Mutational analysis of a minibinder against a bacterial DUF4019 domain-containing protein

The target was a bacterial DUF4019 domain-containing protein, or possibly one domain of it.

Target sequence: MKMHITKTLIATLILLAALPSGKAFAQEQQPSPAPVRDDASDPVVEKALAWLGDIDSGRYAQSWRNTSAGFQNAVTETDWEKALKSVRAPLGTLAKRQLQHCQQTSTLPGAPKGDYVVMQFATEFSRKKSAVETVTFSRESDGAWRASGYFIK

Starting binder sequence: SDFIDSIRFVLYWLRRWREVIVNDDDDDDDDDDDKNELIMMKILIKSGKRKVNKELKKVKKKGKDSEEEEELKEIRRMLDAMEEAVDIALKELS

Here is the predicted structure of the unmutated complex.
Amino acid sequence: MKMHITKTLIATLILLAALPSGKAFAQEQQPSPAPVRDDASDPVVEKALAWLGDIDSGRYAQSWRNTSAGFQNAVTETDWEKALKSVRAPLGTLAKRQLQHCQQTSTLPGAPKGDYVVMQFATEFSRKKSAVETVTFSRESDGAWRASGYFIK
Amino acid sequence: SDFIDSIRFVLYWLRRWREVIVNDDDDDDDDDDDKNELIMMKILIKSGKRKVNKELKKVKKKGKDSEEEEELKEIRRMLDAMEEAVDIALKELS
């Protein structure tokens, strides 16, 4: 279809993640989230890289087990495995991955209030020179950060 | 409810991806990548629909014509619409 669609989606996600948008849902203000965290040593980024490592290794079922309860409520392990295989297996092996953007926010449009970190990685695979992975982690009630969204284009 | 919050978050991700799919278009050689991404979306949409249908059965079994039932039906309509859009895009690429 179009490479410009992918770039537009990525730009839109970055813009949404940066907006102070908490007022639409509960008319409850939250303090502005912490500044954007673009540091690969950030604990949530380290968790995301480990989670992506499971996906890179073809351990798709394992990656599902490390998603949020909300994600698991909505998507079965079997369907997740099929979905990731369809999009990741053709790309081959990981060559390079670099964090491009990391934004913490308390709101995402159409989603419940919470604590979210939206990350974008520029990623190269043996069969695809340029891909962008968008990964969302959310903080669950037990305090743990778990994967709750994934795009690749 | 916890389930409704969960499924609304997944809808957020699917809605963002749909926006990419429905936008027109340059000529370009990435059709295989686009197809695989659409297949991923379709699998996730169908998974969500099965979960919503299972939850609808639970809500109806309680014998309530509740706000929860109506919200689940709205979510199902949104998933149906997204699946149709994905199917159209897949047909365009095939």

All structures and changes in binding were computational predictions rather than measurements.

(1) The starting design, as the first incumbent, received E19S in helix 1, where the glutamate had no stable contact with the target. The mutant ranked far lower and could not be placed reliably on the target. The contacts did not explain this, although serine's weaker helix propensity may have contributed.

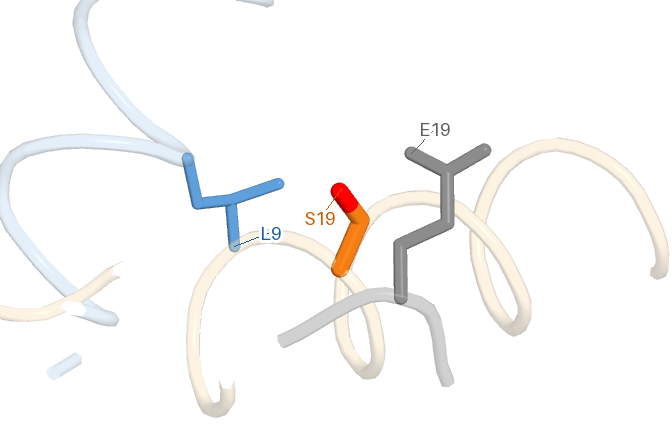
Binder mutation E19S overlaid on the earlier pose near target L9, with the old side chain in gray, the new one in orange and target residues in blue. Throughout, dashed lines are the polar contacts of just the one model drawn; the discussion ignores those that don't recur across predictions.

(2) V20A shortened a helix 1 valine that also lacked a steady target partner. Predicted binding was essentially unchanged, and the incumbent was kept. A20 packed against target F151, while binder W13 lost its contact with that ring. Binder D24 gained a salt bridge to target K153, and binder L93 met target T6. These gains and the loss may have offset one another.

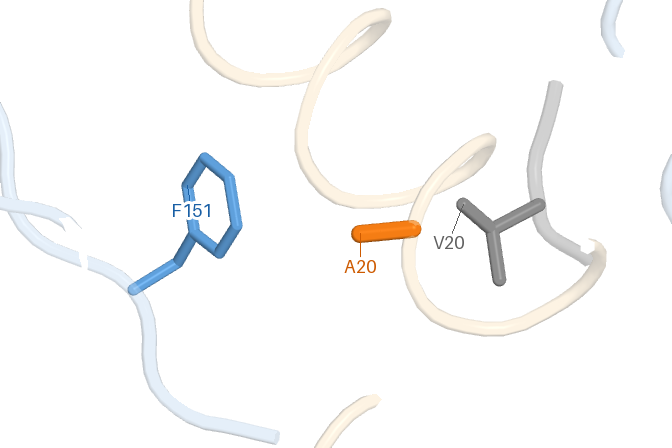
Binder mutation V20A beside target F151, with the old binder overlaid on the new pose.

(3) D26N neutralized an aspartate in the loop after helix 1 that hydrogen-bonded to target H4. The design ranked about level with the incumbent and was not adopted. N26 held no lasting contact, while binder R18 came to lie against target A11. The bond to the target's N-terminal segment therefore seemed dispensable.

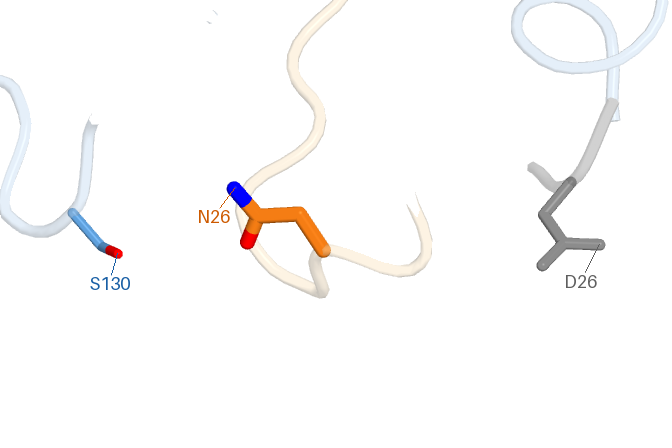
Binder mutation D26N near target S130, with the old binder overlaid on the new pose.

(4) S47T added a methyl group to a helix 2 serine that lay against target V75 and D79 and hydrogen-bonded to both D79 and the backbone of target T76. The mutation was predicted to diminish binding sharply. No dependable binding mode emerged, perhaps because a branched side chain could not fit this close-set site while preserving the hydrogen bonds.

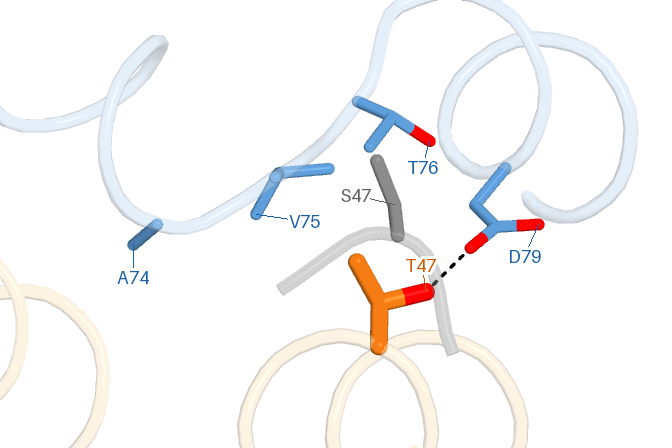
Binder mutation S47T with target A74, V75, T76 and D79.

(5) V20Y put a large aromatic residue in place of the helix 1 valine, which had no regular target contact in the incumbent. This design ranked lower, and its position on the target was uncertain. Since alanine had been tolerated here, excess bulk was a plausible cause.

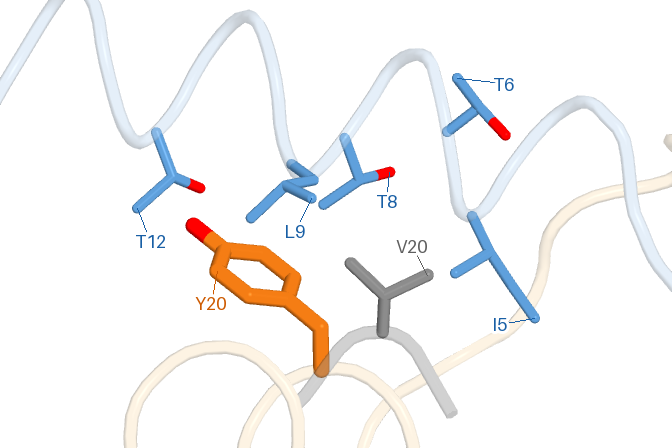
Binder mutation V20Y overlaid on the earlier pose, with target I5, T6, T8, L9 and T12.

(6) D28L and N36S were introduced together. In the binder loop, D28 had touched target M1, and in helix 2, N36 had rested on target S86. The pair was predicted to diminish binding. L28 found no consistent partner, whereas S36 hydrogen-bonded to the backbone of target S86 and packed against target V87. An unpartnered hydrophobic residue in an acidic loop may have been costly, but the two effects could not be separated.

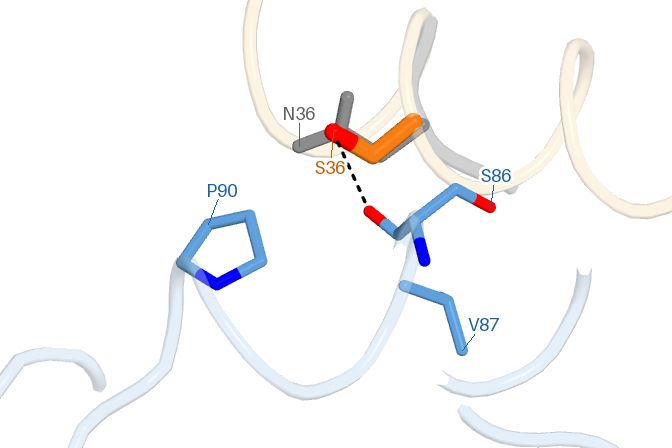
Binder mutation N36S with target S86, V87 and P90.

(7) I43F enlarged a helix 2 residue that sat against target D79, K82 and A83. The design fell far below the incumbent in rank and yielded no trustworthy arrangement of the complex. A rigid phenyl ring was probably too large for the space between the binder and target helices.

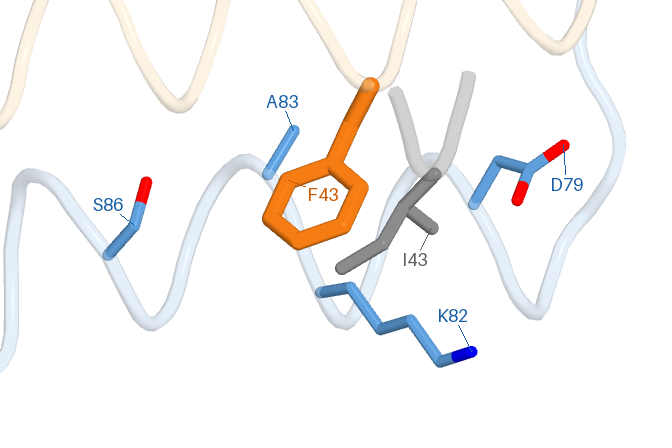
Binder mutation I43F with target D79, K82, A83 and S86.

(8) F9M replaced a helix 1 phenylalanine that contacted target L108, A111, P112, Y116 and S148. The mutation was predicted to boost binding, and this design became the incumbent. M9 retained only target L108 and Y116 as partners. Its flexible hydrophobic chain may have fitted between the target's loop and strands with less strain than the ring, despite touching fewer residues.

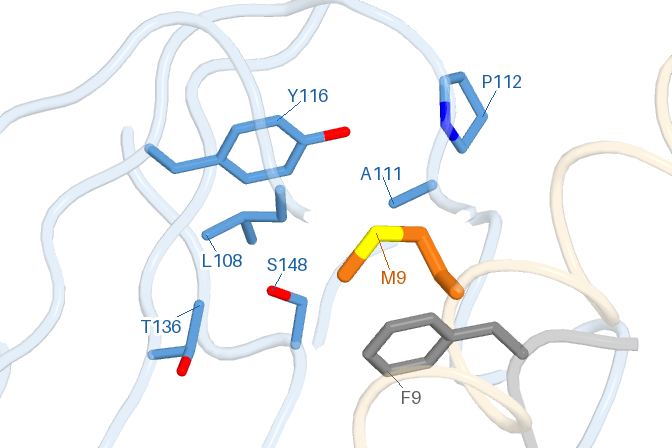
Binder mutation F9M with target L108, A111, P112, Y116, T136 and S148.

(9) On the F9M background, E37D shortened a helix 2 glutamate that only grazed target V87, I152 and K153. The design ranked much lower. D37 still brushed target V87 and I152 but no longer reached K153, and binder N36 lost its packing against target V87. Because the charge was conserved, shorter reach or aspartate's poorer helix propensity was the likelier cause.

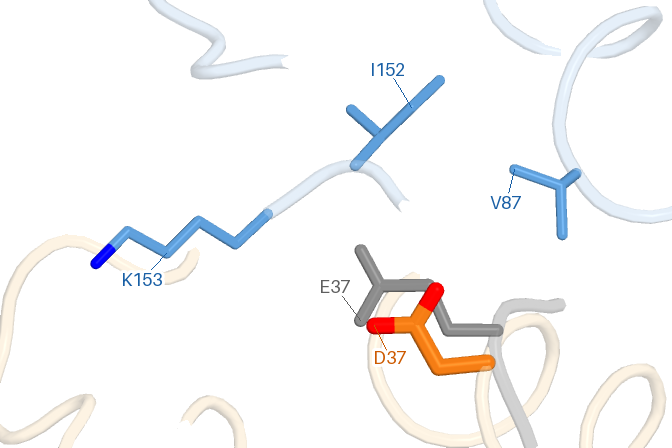
Binder mutation E37D with target V87, I152 and K153.

(10) R8Y exchanged a helix 1 arginine, in only glancing contact with target G110, for tyrosine. A large loss of binding was predicted, and the binder's placement became unreliable. So marginal a contact offered little explanation, though the ring may have crowded the neighboring target loop.

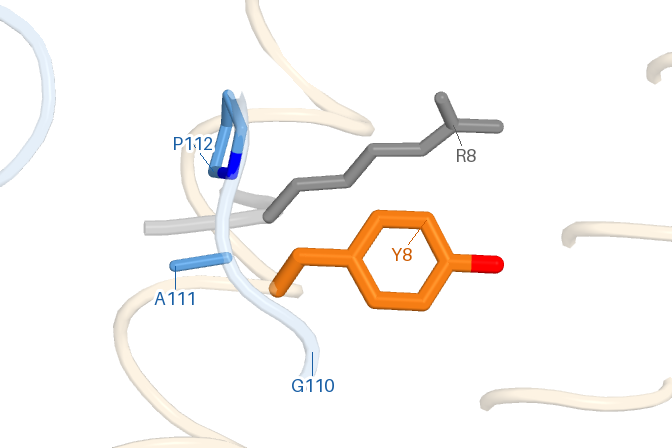
Binder mutation R8Y with target G110, A111 and P112.

(11) N36V in helix 2 was combined with E92Q in helix 3. In the incumbent, N36 packed against target S86 and V87, and E92 against target T6. The double mutant ranked far lower, with no well-defined complex from which to read contacts. Both designs that replaced binder N36 had lost ground, suggesting that asparagine suited this site, but each carried a second mutation.

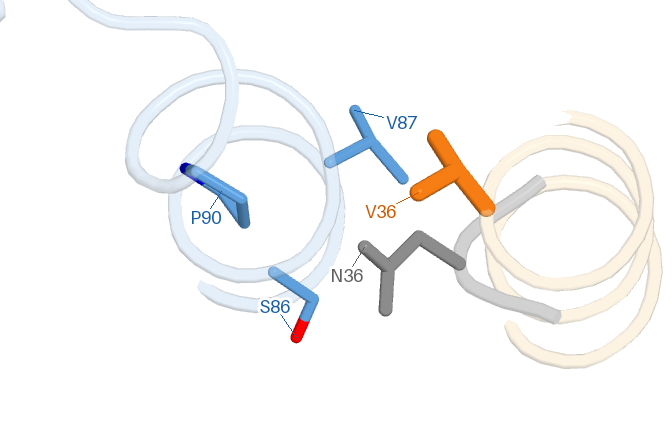
Binder mutation N36V with target S86, V87 and P90.

(12) E92Y alone altered the helix 3 glutamate that touched target T6. It was predicted to diminish binding. Y92 lay against target L9 instead, binder D24 formed a salt bridge with target K7, and binder E74 met target S21. All these new contacts involved the target's N-terminal segment, which suggested that engaging it brought little benefit.

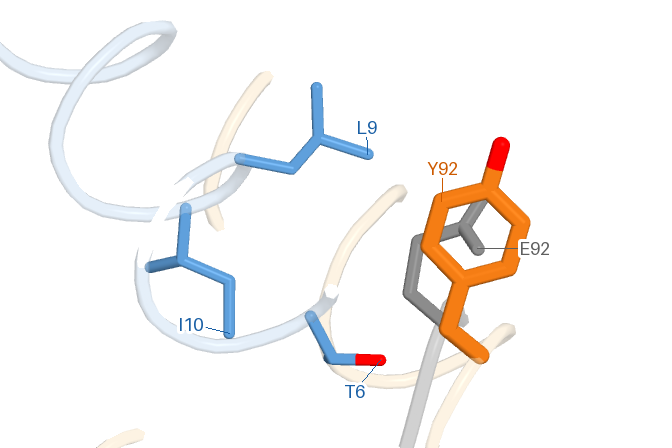
Binder mutation E92Y with target T6, L9 and I10.

(13) F3S was paired with D29Y. F3, in helix 1, had packed against target N73, and D29, in the binder loop, had formed a salt bridge with target K128. Together the mutations ranked far below the incumbent, and no credible binding geometry was found. Removing the ring at position 3, adding one at position 29, or both could have been responsible.

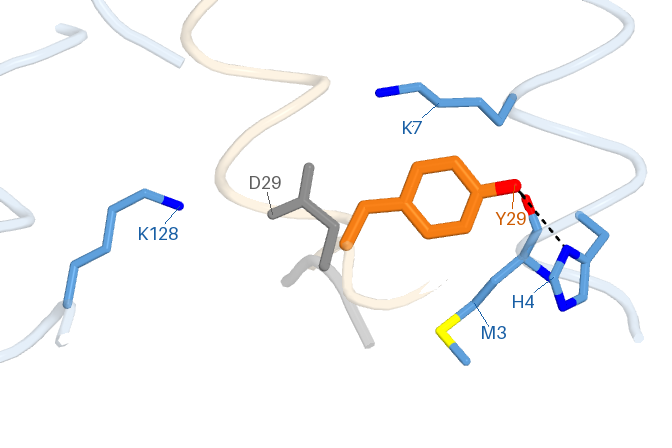
Binder mutation D29Y with target M3, H4, K7 and K128.

(14) D24A and D29S removed two charges from the binder loop, where D24 had leaned on target K153 and D29 had paired with target K128. The design ranked higher, and both mutations joined F9M in the incumbent. A24 kept the contact with target K153, while S29 gave up the salt bridge and merely skimmed target M3. Thinning the run of aspartates may have eased repulsion within the loop, although neither mutation was tested alone.

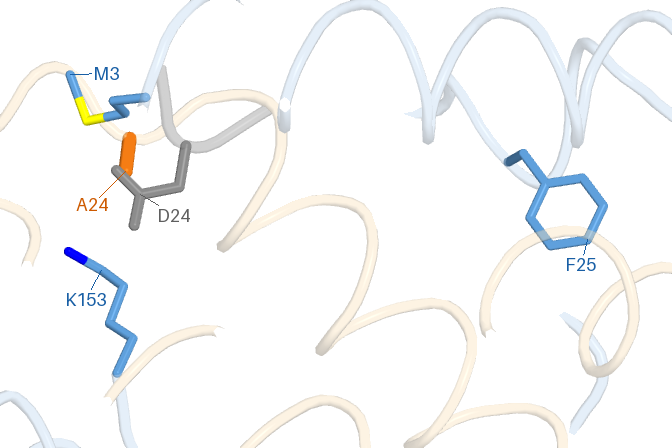
Binder mutation D24A with target M3, F25 and K153.

(15) M40A truncated a helix 2 methionine that contacted target W80, A83 and V87. It was predicted to boost binding and was carried forward. A40 touched only target A83, but binder W17 and E37 now packed against target V87, and binder N36 gained a backbone hydrogen bond to target S86. Binder R18, V22 and A89 lost their contacts with target I14, A11 and I10, respectively. The smaller side chain probably let neighboring binder residues settle closer to the target helix.

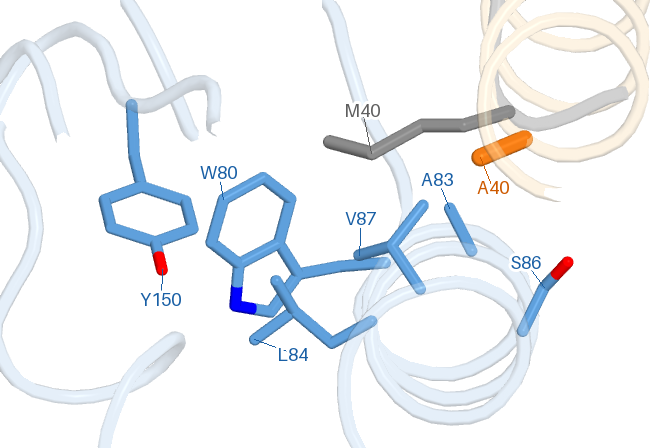
Binder mutation M40A with target W80, A83, L84, S86, V87 and Y150.

The best design overall carried F9M, D24A, D29S and M40A. It ranked far higher than the starting design, and its interface was predicted with confidence.

Final binder sequence: SDFIDSIRMVLYWLRRWREVIVNADDDDSDDDDDKNELIAMKILIKSGKRKVNKELKKVKKKGKDSEEEEELKEIRRMLDAMEEAVDIALKELS

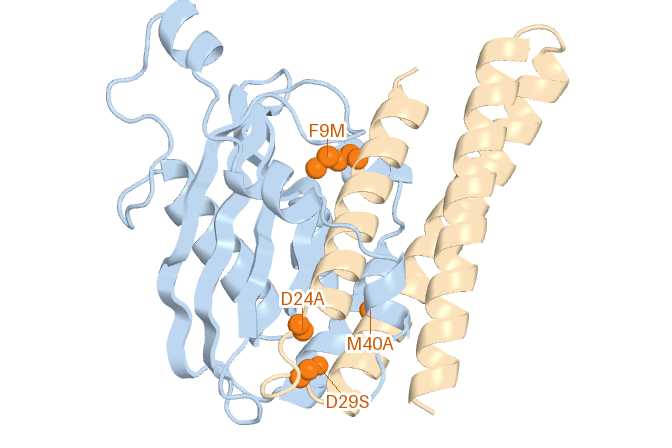
The final complex, with the target in pale blue, the binder in pale orange and side chains that differ from the start as orange spheres.

The predictions favored a binder whose first helix presented a largely hydrophobic face. Flexible M9 lay against target L108, Y116 and T136, and was preferred to phenylalanine. Binder Y12 covered target L108 and P109, and binder W13 met target F71, W80, G149 and Y150. Binder W17 packed against target V87 and F151 and hydrogen-bonded to the backbone of target I152. These three aromatics were never mutated, so their importance was inferred from the modelled contacts alone.

Along helix 2, the predictions favored compact residues facing the target helix: alanine at 40, isoleucine at 43 and a hydrogen-bonding serine at 47, with binder L44 against target W80 and A83. Salt bridges flanked this patch, linking binder R50 to target D79, binder D33 to target K128, and binder D34 and E37 to target K153. In the binder loop, small neutral residues at 24 and 29 were favored as a pair. The predictions argued against aromatic replacements at binder positions 8, 20, 43 and 92, threonine at 47, serine at 19 and aspartate at 37, and they gave no clear reward for extra contacts with the target's N-terminal segment.